Designing a minibinder for a DUF4430 domain-containing protein

The target is a bacterial protein containing a DUF4430 domain, and the sequence used here may be only one domain of it. Its site spans two helices and adjoining loops, with hydrophobic side chains bordered by charged ones.

Target sequence: MKTILGMLLLIAAIGITTGTDYSEIEMIGEDVLEDNANDIYKVDIDVSSSRVLIDYRTGTADADEIAEDIGAVIGTYAYIVQYYGNVGDLIAKIRAPSGELVATYSCKSRWVDDLDPADKEMMVDILLKVTNTIELA

Starting binder, 85 residues: EEEEEEEEEKEEKREKIKKSLKELKEIVKKEPDSPKVRLRVDILKPAAEQIYDKPGGDDDEDFREFLDEFFDEIDEIFDKYDRER

The two are predicted to dock like this:
Amino acid sequence: MKTILGMLLLIAAIGITTGTDYSEIEMIGEDVLEDNANDIYKVDIDVSSSRVLIDYRTGTADADEIAEDIGAVIGTYAYIVQYYGNVGDLIAKIRAPSGELVATYSCKSRWVDDLDPADKEMMVDILLKVTNTIELA
Amino acid sequence: EEEEEEEEEKEEKREKIKKSLKELKEIVKKEPDSPKVRLRVDILKPAAEQIYDKPGGDDDEDFREFLDEFFDEIDEIFDKYDRER
Repeated sequence: MKTILGMLLLIAAIGITTGTDYSEIEMIGEDVLEDNANDIYKVDIDVSSSRVLIDYRTGTADADEIAEDIGAVIGTYAYIVQYYGNVGDLIAKIRAPSGELVATYSCKSRWVDDLDPADKEMMVDILLKVTNTIELA
Repeated sequence: EEEEEEEEEKEEKREKIKKSLKELKEIVKKEPDSPKVRLRVDILKPAAEQIYDKPGGDDDEDFREFLDEFFDEIDEIFDKYDRER
């Protein structure tokens, strides 16, 4: 279950009811990403109505693994949007093991608020939009 | 009727994806040496392949073949640029 589709389905299937306290979903999202993504660590998730920040370090330079990790991050964000609503757009930051910023990408909440993990076309469309936001540091 | 509507919506989404991929191909032609453009393709290709890797019906096979051909074309654009520079 480490495919990009599998990671998105895993997040959606968790279905955890955490109430209105963002700290629980931040902590759960950090654990899920560290346990299931490819060599990402020191994950920091900060959820608010103005933005959702997901900041992480990666130990991999393999494009396939980076793509799977982006899918996992977007899946985590989609779950936050769908469960809590009224949260801001995603700002994602990828860092080298040193902590140096390597890249950023973003995702609008309305791109994922109706996300159905079984809808393959929607998944590809979201990835097309997200990859268009990539900036290299 | 529900099944028919779902198939129409799926085909509309596939046409939107094809349009977006055409735009990406034009970007690749203009900037074949861009690290950002190459990274974008490096992320999209394995993701699209994984999403459509499982059989979902005969029309999934046709779209998977379209995607495979599309990324082969992109690879050829990069290869040609790399050979000619």

All structures and mutation effects here are computed predictions, not measurements.

The binder's first helix lies along target residues D119 to D125. Its second crosses both target helices, around A67 and L127, and its third supplies D60, which pairs with target K120. Each variant is made from the current lead and compared with it, beginning with the starting binder.

1. Problem: What happens with I51W/K54W, in the binder's second helix and the following loop? Solution: The pair is predicted to be strongly deleterious. I51 rests against target K120, M123 and V124, whereas W51 reaches only K120 and E121. W54 touches target L5 and K120 but loses the backbone hydrogen bond K54 made to K120, and binder Q50 loses its bond to target E68. The bulky rings may disturb the fit of this end of the helix.

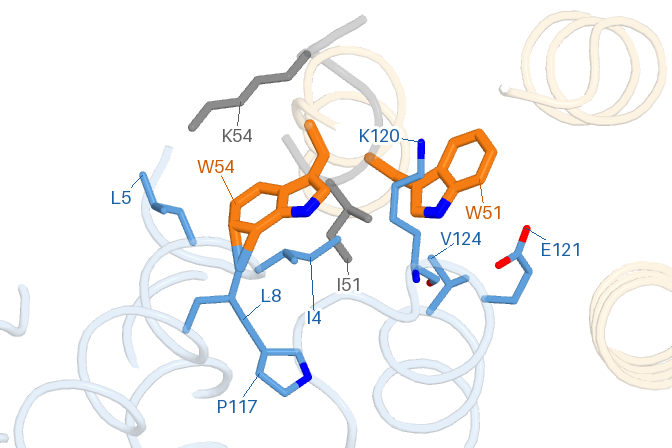
I51W/K54W near target L5, K120, E121 and V124, with old side chains gray, new ones orange and target residues blue. These views use one predicted model apiece and draw its polar contacts as dashes; only those that persist from model to model count as bonds in the text.

2. Problem: How does K10D/R40M, with a mutation in each of the first two helices, fare? Solution: By the model it is far less likely to bind, and it cannot be placed reliably on the target. In the lead, K10 lies against target E121, while R40 contacts target T131 and hydrogen-bonds to N132. Aspartate would bring a negative charge near E121, and methionine cannot replace arginine's hydrogen bonding. Either could matter.

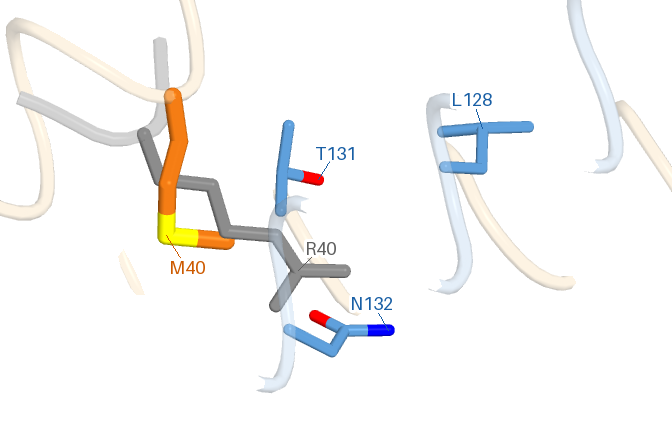
R40M with target L128, T131 and N132.

3. Problem: What is the effect of K36E/L44M, both in the second helix? Solution: It is predicted to be beneficial and becomes the current lead. Position 36 trades a salt bridge with target E135 for contact with L136, which binder P35 now touches too. M44 keeps leucine's contacts with target L127 and L128 and extends to T131. Binder R40 adds hydrogen bonds to target T131 and the L128 backbone, although binder Y52 leaves target V124. Closer seating near the target's C-terminus may outweigh the lost charge pair.

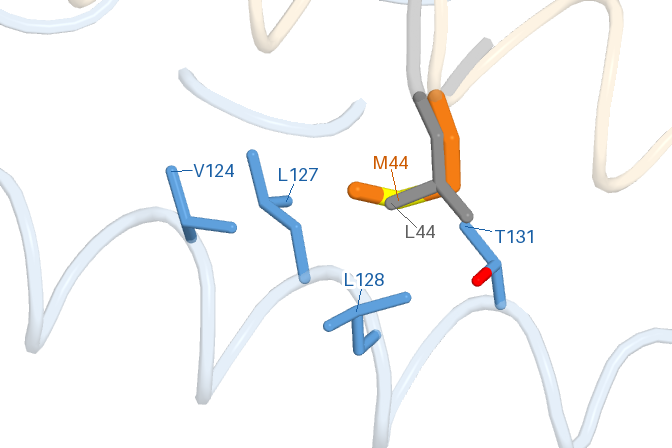
L44M with target V124, L127, L128 and T131.

4. Problem: What about K13L/M44L, which puts leucine in the first helix and restores it in the second? Solution: The predicted effect is neutral, so the lead stays. L13 gives up the salt bridge to target D119 but lies against E121, M122 and D125, while binder I17 and S20 reach target L128. L44 loses target T131, and the recently gained contacts of binder P35 and R40 disappear. Gains along one helix may offset losses along the other.

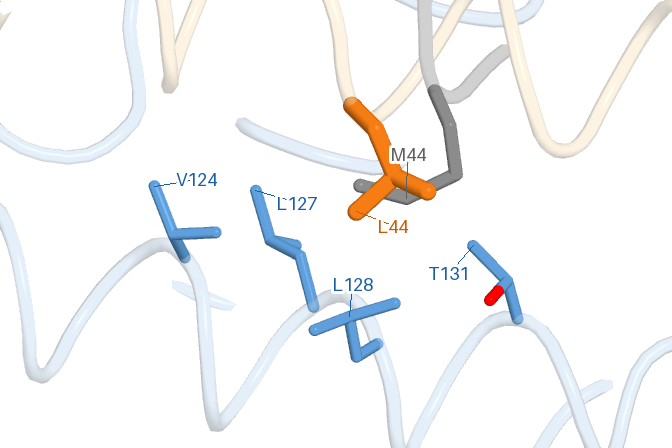
M44L with target V124, L127, L128 and T131.

5. Problem: How does the lead respond to R40Y/Y52F, near opposite ends of the second helix? Solution: Binding becomes much less likely by the model, which finds no dependable arrangement for the complex. R40 had hydrogen-bonded to target L128, T131 and N132, and Y52 to target E121. A rigid tyrosine is unlikely to mimic arginine's flexible reach, and phenylalanine lacks a hydroxyl, so polar anchors may be lost at both ends.

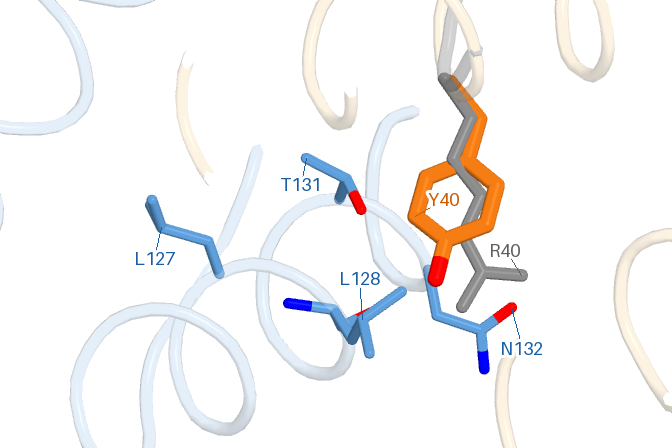
R40Y, with the variant laid onto the earlier design's pose, beside target L128, T131 and N132.

6. Problem: What does I43V/A47L do in the middle of the second helix? Solution: This variant is more likely to bind, by the model, and takes over as lead, retaining E36 and M44. A47 only grazed target A67 and L127, whereas L47 sits firmly against both. The smaller V43 keeps target A67, I70 and T131 and exchanges I66 for I134. Binder R40 swaps its earlier hydrogen bonds for one to the target's I134 backbone. Shifting bulk by a helical turn plausibly fills the hydrophobic groove between the target helices more evenly.

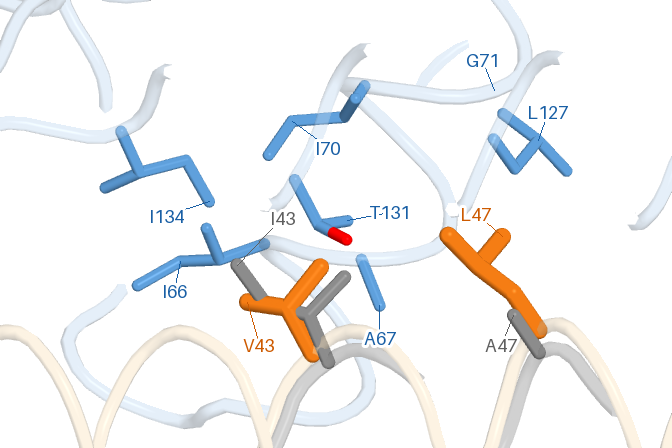
I43V/A47L with target A67, I70, L127, T131 and I134.

7. Problem: What follows from P55F/F70Y, in the loop after the second helix and in the third helix? Solution: The prediction is strongly deleterious. Neither original residue touches the target consistently. F55 now meets target K120, while Y70 stays off the interface. These contacts do not explain the drop; losing proline's constraint on the loop or disturbing the binder's own packing might.

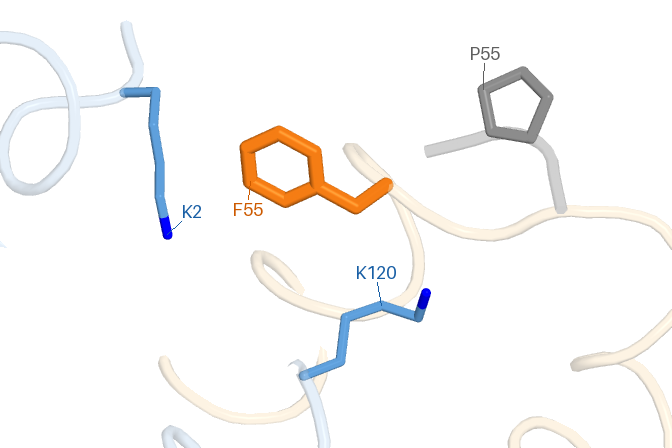
P55F, with the old binder laid onto the new pose, near target K2 and K120.

8. Problem: How does K10A/K13L, replacing two lysines in the first helix, compare? Solution: The model makes it far less likely to bind. A10 scarcely reaches target E121, and L13 again trades the D119 salt bridge for contact with target M122 and D125. Farther away, binder R40 and P46 lose packing contacts. K13L was tolerated in variant 4, so removing both positive charges beside this acidic patch may be the trouble, though the lead has also changed since then.

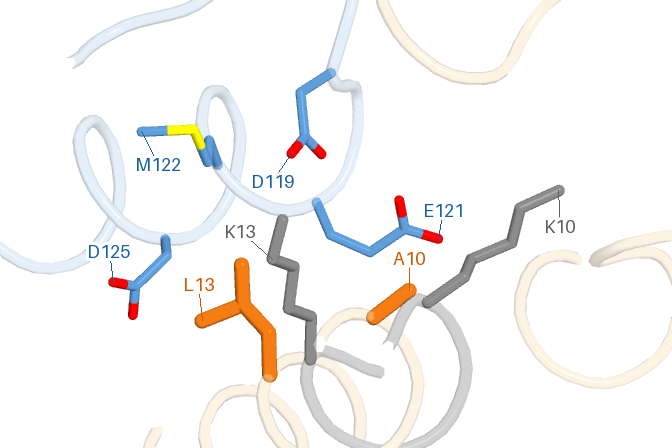
K10A/K13L with target D119, E121, M122 and D125.

9. Problem: What if K13L is paired with a mutation one turn later, as K13L/I17V? Solution: A strongly deleterious effect is predicted. The salt bridge to target D119 goes, and the shorter V17 touches target V124 and D125 but no longer E121. In variant 4, I17 gained contacts alongside L13; valine may be too small to compensate in that way.

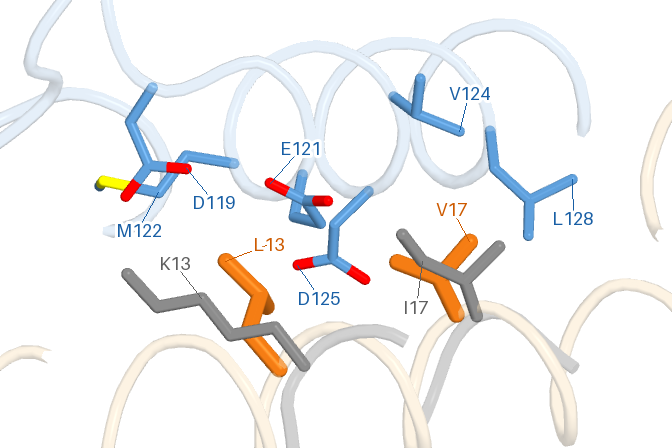
K13L/I17V with target D119, E121, V124 and D125.

10. Problem: What results from L24F/P46G, in the first and second helices? Solution: Binding is much less likely, according to the model. Position 24 only brushes target N132 with either side chain. P46 fits against target D64 and A67, which glycine hardly reaches, and binder V43 and M44 lose target T131 and L127, respectively. Glycine may loosen the central helix, but F24 could also contribute.

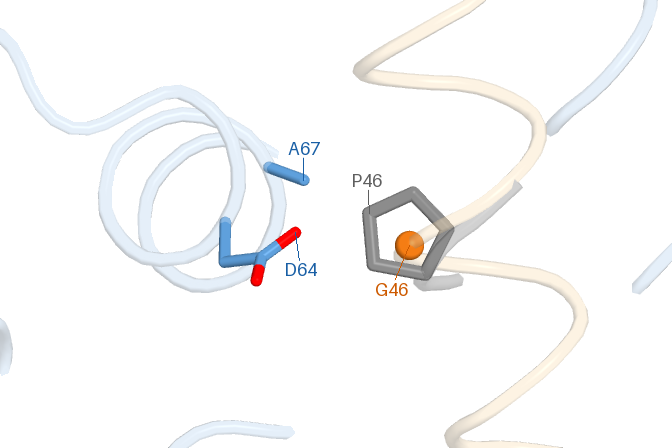
P46G with target D64 and A67.

11. Problem: How does K25R/M44L, in the first and second helices, perform? Solution: It is predicted to be neutral and is not carried forward. Position 25 has no lasting target contact as lysine or arginine. L44 holds target L127 and L128 but misses T131; binder S20 gains target L128, while binder R40 and P46 lose some packing. Together with variant 4, this suggests that leucine and methionine both suit position 44.

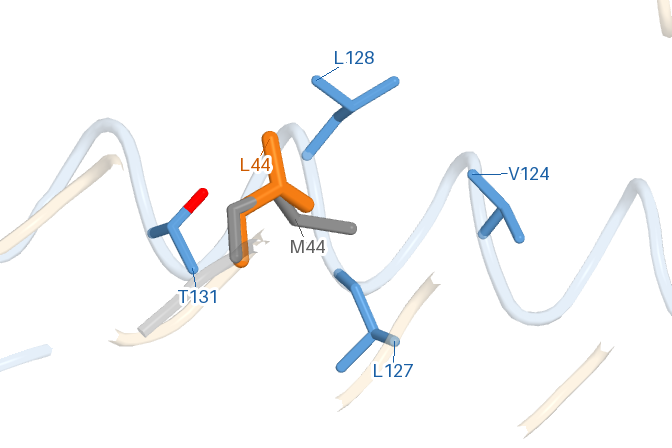
M44L with target L127, L128 and T131.

12. Problem: What happens when K13F/Y52F puts a phenylalanine in each of the first two helices? Solution: The pair is strongly deleterious in the prediction. F13 lies against target E121, M122 and D125 without the salt bridge to D119. F52 keeps target K120 and V124 but cannot hydrogen-bond to E121. Binder K10 and I17 lose contacts too. Nonpolar rings seem poor substitutes for polar partners of these carboxylates, though neither mutation is isolated.

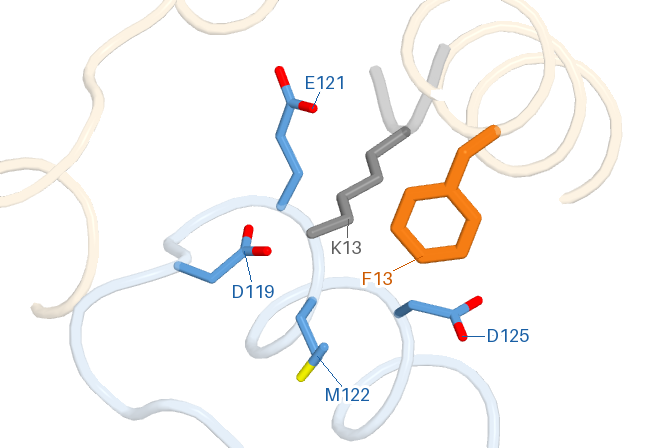
K13F with target D119, E121, M122 and D125.

13. Problem: What is the outcome of M44L/L47F, in the center of the interface? Solution: By the model, this variant is far less likely to bind. F47 adds target I4 and G71 to A67 and L127, but L44 retains only target L128, and binder P46 leaves target A67. Since M44L appeared in neutral variants, suspicion falls on the ring, which may prop the helices apart.

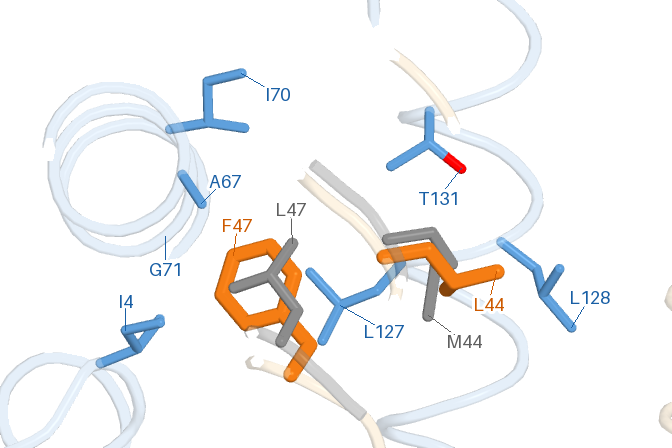
M44L/L47F with target I4, A67, G71, L127 and L128.

14. Problem: How does R14Y/R40W, exchanging arginines in the first two helices for aromatics, fare? Solution: It is predicted to be highly deleterious, with no trustworthy binding geometry. In the lead, R14 forms a salt bridge with target E121, and R40 lies along target T131, N132 and I134, bonding to the I134 backbone. Neither ring offers arginine's charge or flexibility, which may account for the result.

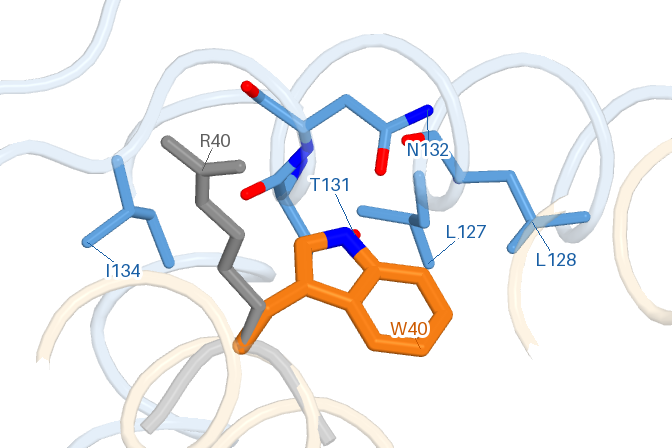
R40W, with the variant laid onto the earlier design's pose, beside target T131, N132 and I134.

15. Problem: What does V43H/M44S do at adjacent positions in the second helix? Solution: The modelled chance of binding falls sharply. H43 keeps target A67 but loses I70, T131 and I134. S44 abandons target L127 and T131 and only skims L128. Binder K16 also loses its salt bridge with target D125. These polar side chains probably leave the hydrophobic groove poorly filled.

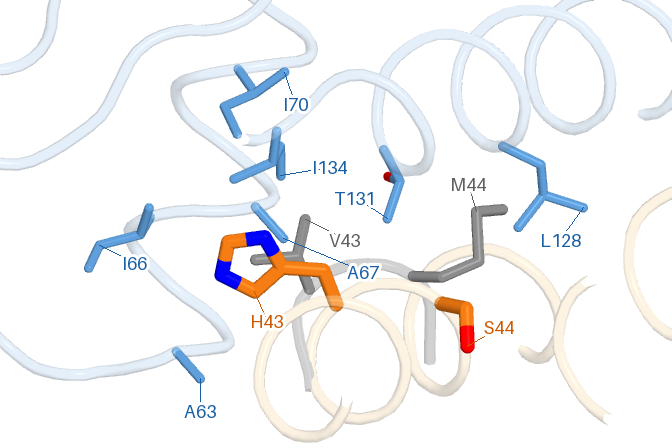
V43H/M44S with target A67, I70, L128, T131 and I134.

16. Problem: What if two previously tried mutations are combined as L24F/L47F? Solution: The combination is predicted to be strongly deleterious. F24 remains at the fringe of target N132. F47 reaches target I70 as well as A67 and L127, but binder M44 loses L127. Position 44 lost the same contact in variant 13, which fits crowding by F47, although both variants containing F24 also lose it.

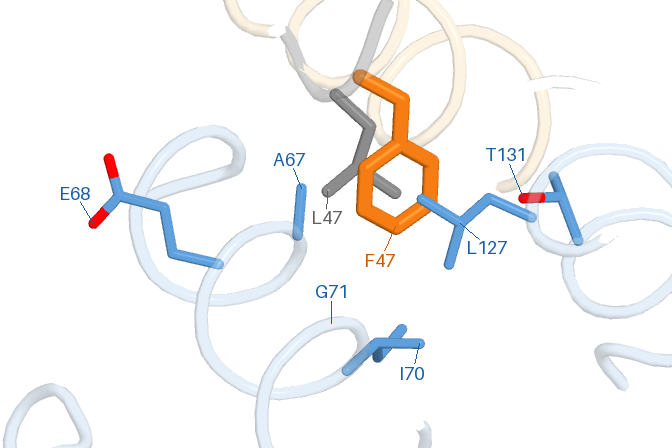
L47F with target A67, I70, G71 and L127.

17. Problem: How does E36K/V43I, restoring two starting residues in the second helix, compare? Solution: It is less likely to bind, by the model, though the drop is not severe. K36 regains the salt bridge with target E135 but loses E36's contact and backbone hydrogen bond with L136. I43 loses target I134, as does binder L39, and binder R40 bonds to target N132 instead of the I134 backbone. A close fit to the target's tail appears to count for more than the charge pair.

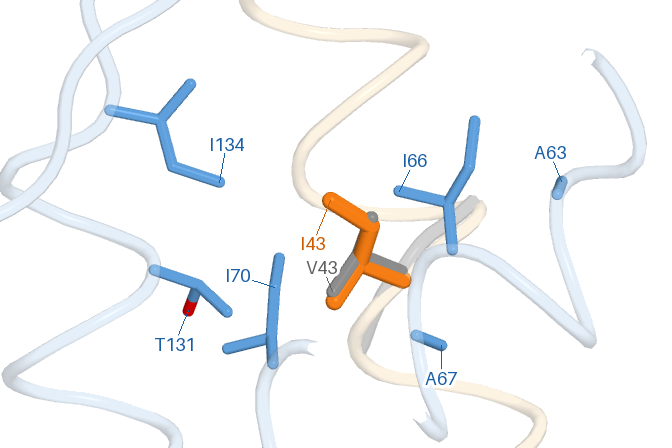
V43I with target A67, I70, T131 and I134.

The best design overall is variant 6, which carries K36E/I43V/L44M/A47L and is more likely to bind than the start, by the model. Its interface is predicted with confidence.

Final binder: EEEEEEEEEKEEKREKIKKSLKELKEIVKKEPDSPEVRLRVDVMKPLAEQIYDKPGGDDDEDFREFLDEFFDEIDEIFDKYDRER

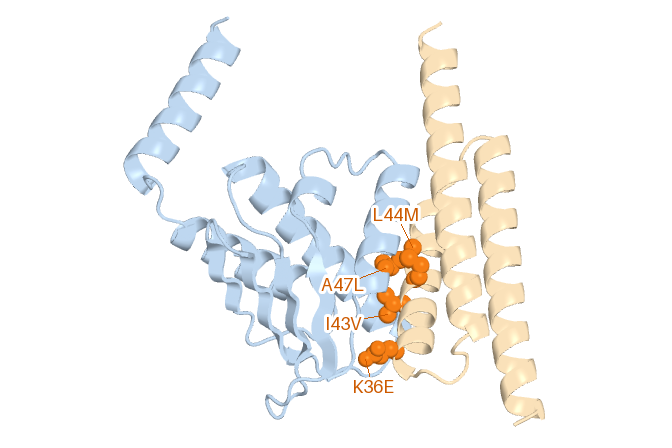
The whole final complex, with the target pale blue, the binder pale orange and side chains that differ from the start as orange spheres.

What does this target want from a binder? Because mutations came in pairs, preferences at single positions remain inferences. In the groove lined by target A67, I70, L127, L128 and T131, the predictions favor moderately sized nonpolar side chains: binder V43, methionine or leucine at 44, and L47, flanked by P46 and I51. At the target's tail, I134 to L136, they favor E36 and R40, each hydrogen-bonding to the backbone, with P35 and L39 packed alongside.

Around target D119, E121 and D125, they favor keeping the binder's positive K10, K13, R14 and K16, the hydroxyl of Y52 and the bulk of I17, with binder D60 opposite target K120. They disfavor variants that replace R40, put aromatics at 47 or 51, put polar residues at 43 and 44, replace P46 or P55, or remove several polar partners of the acidic patch at once.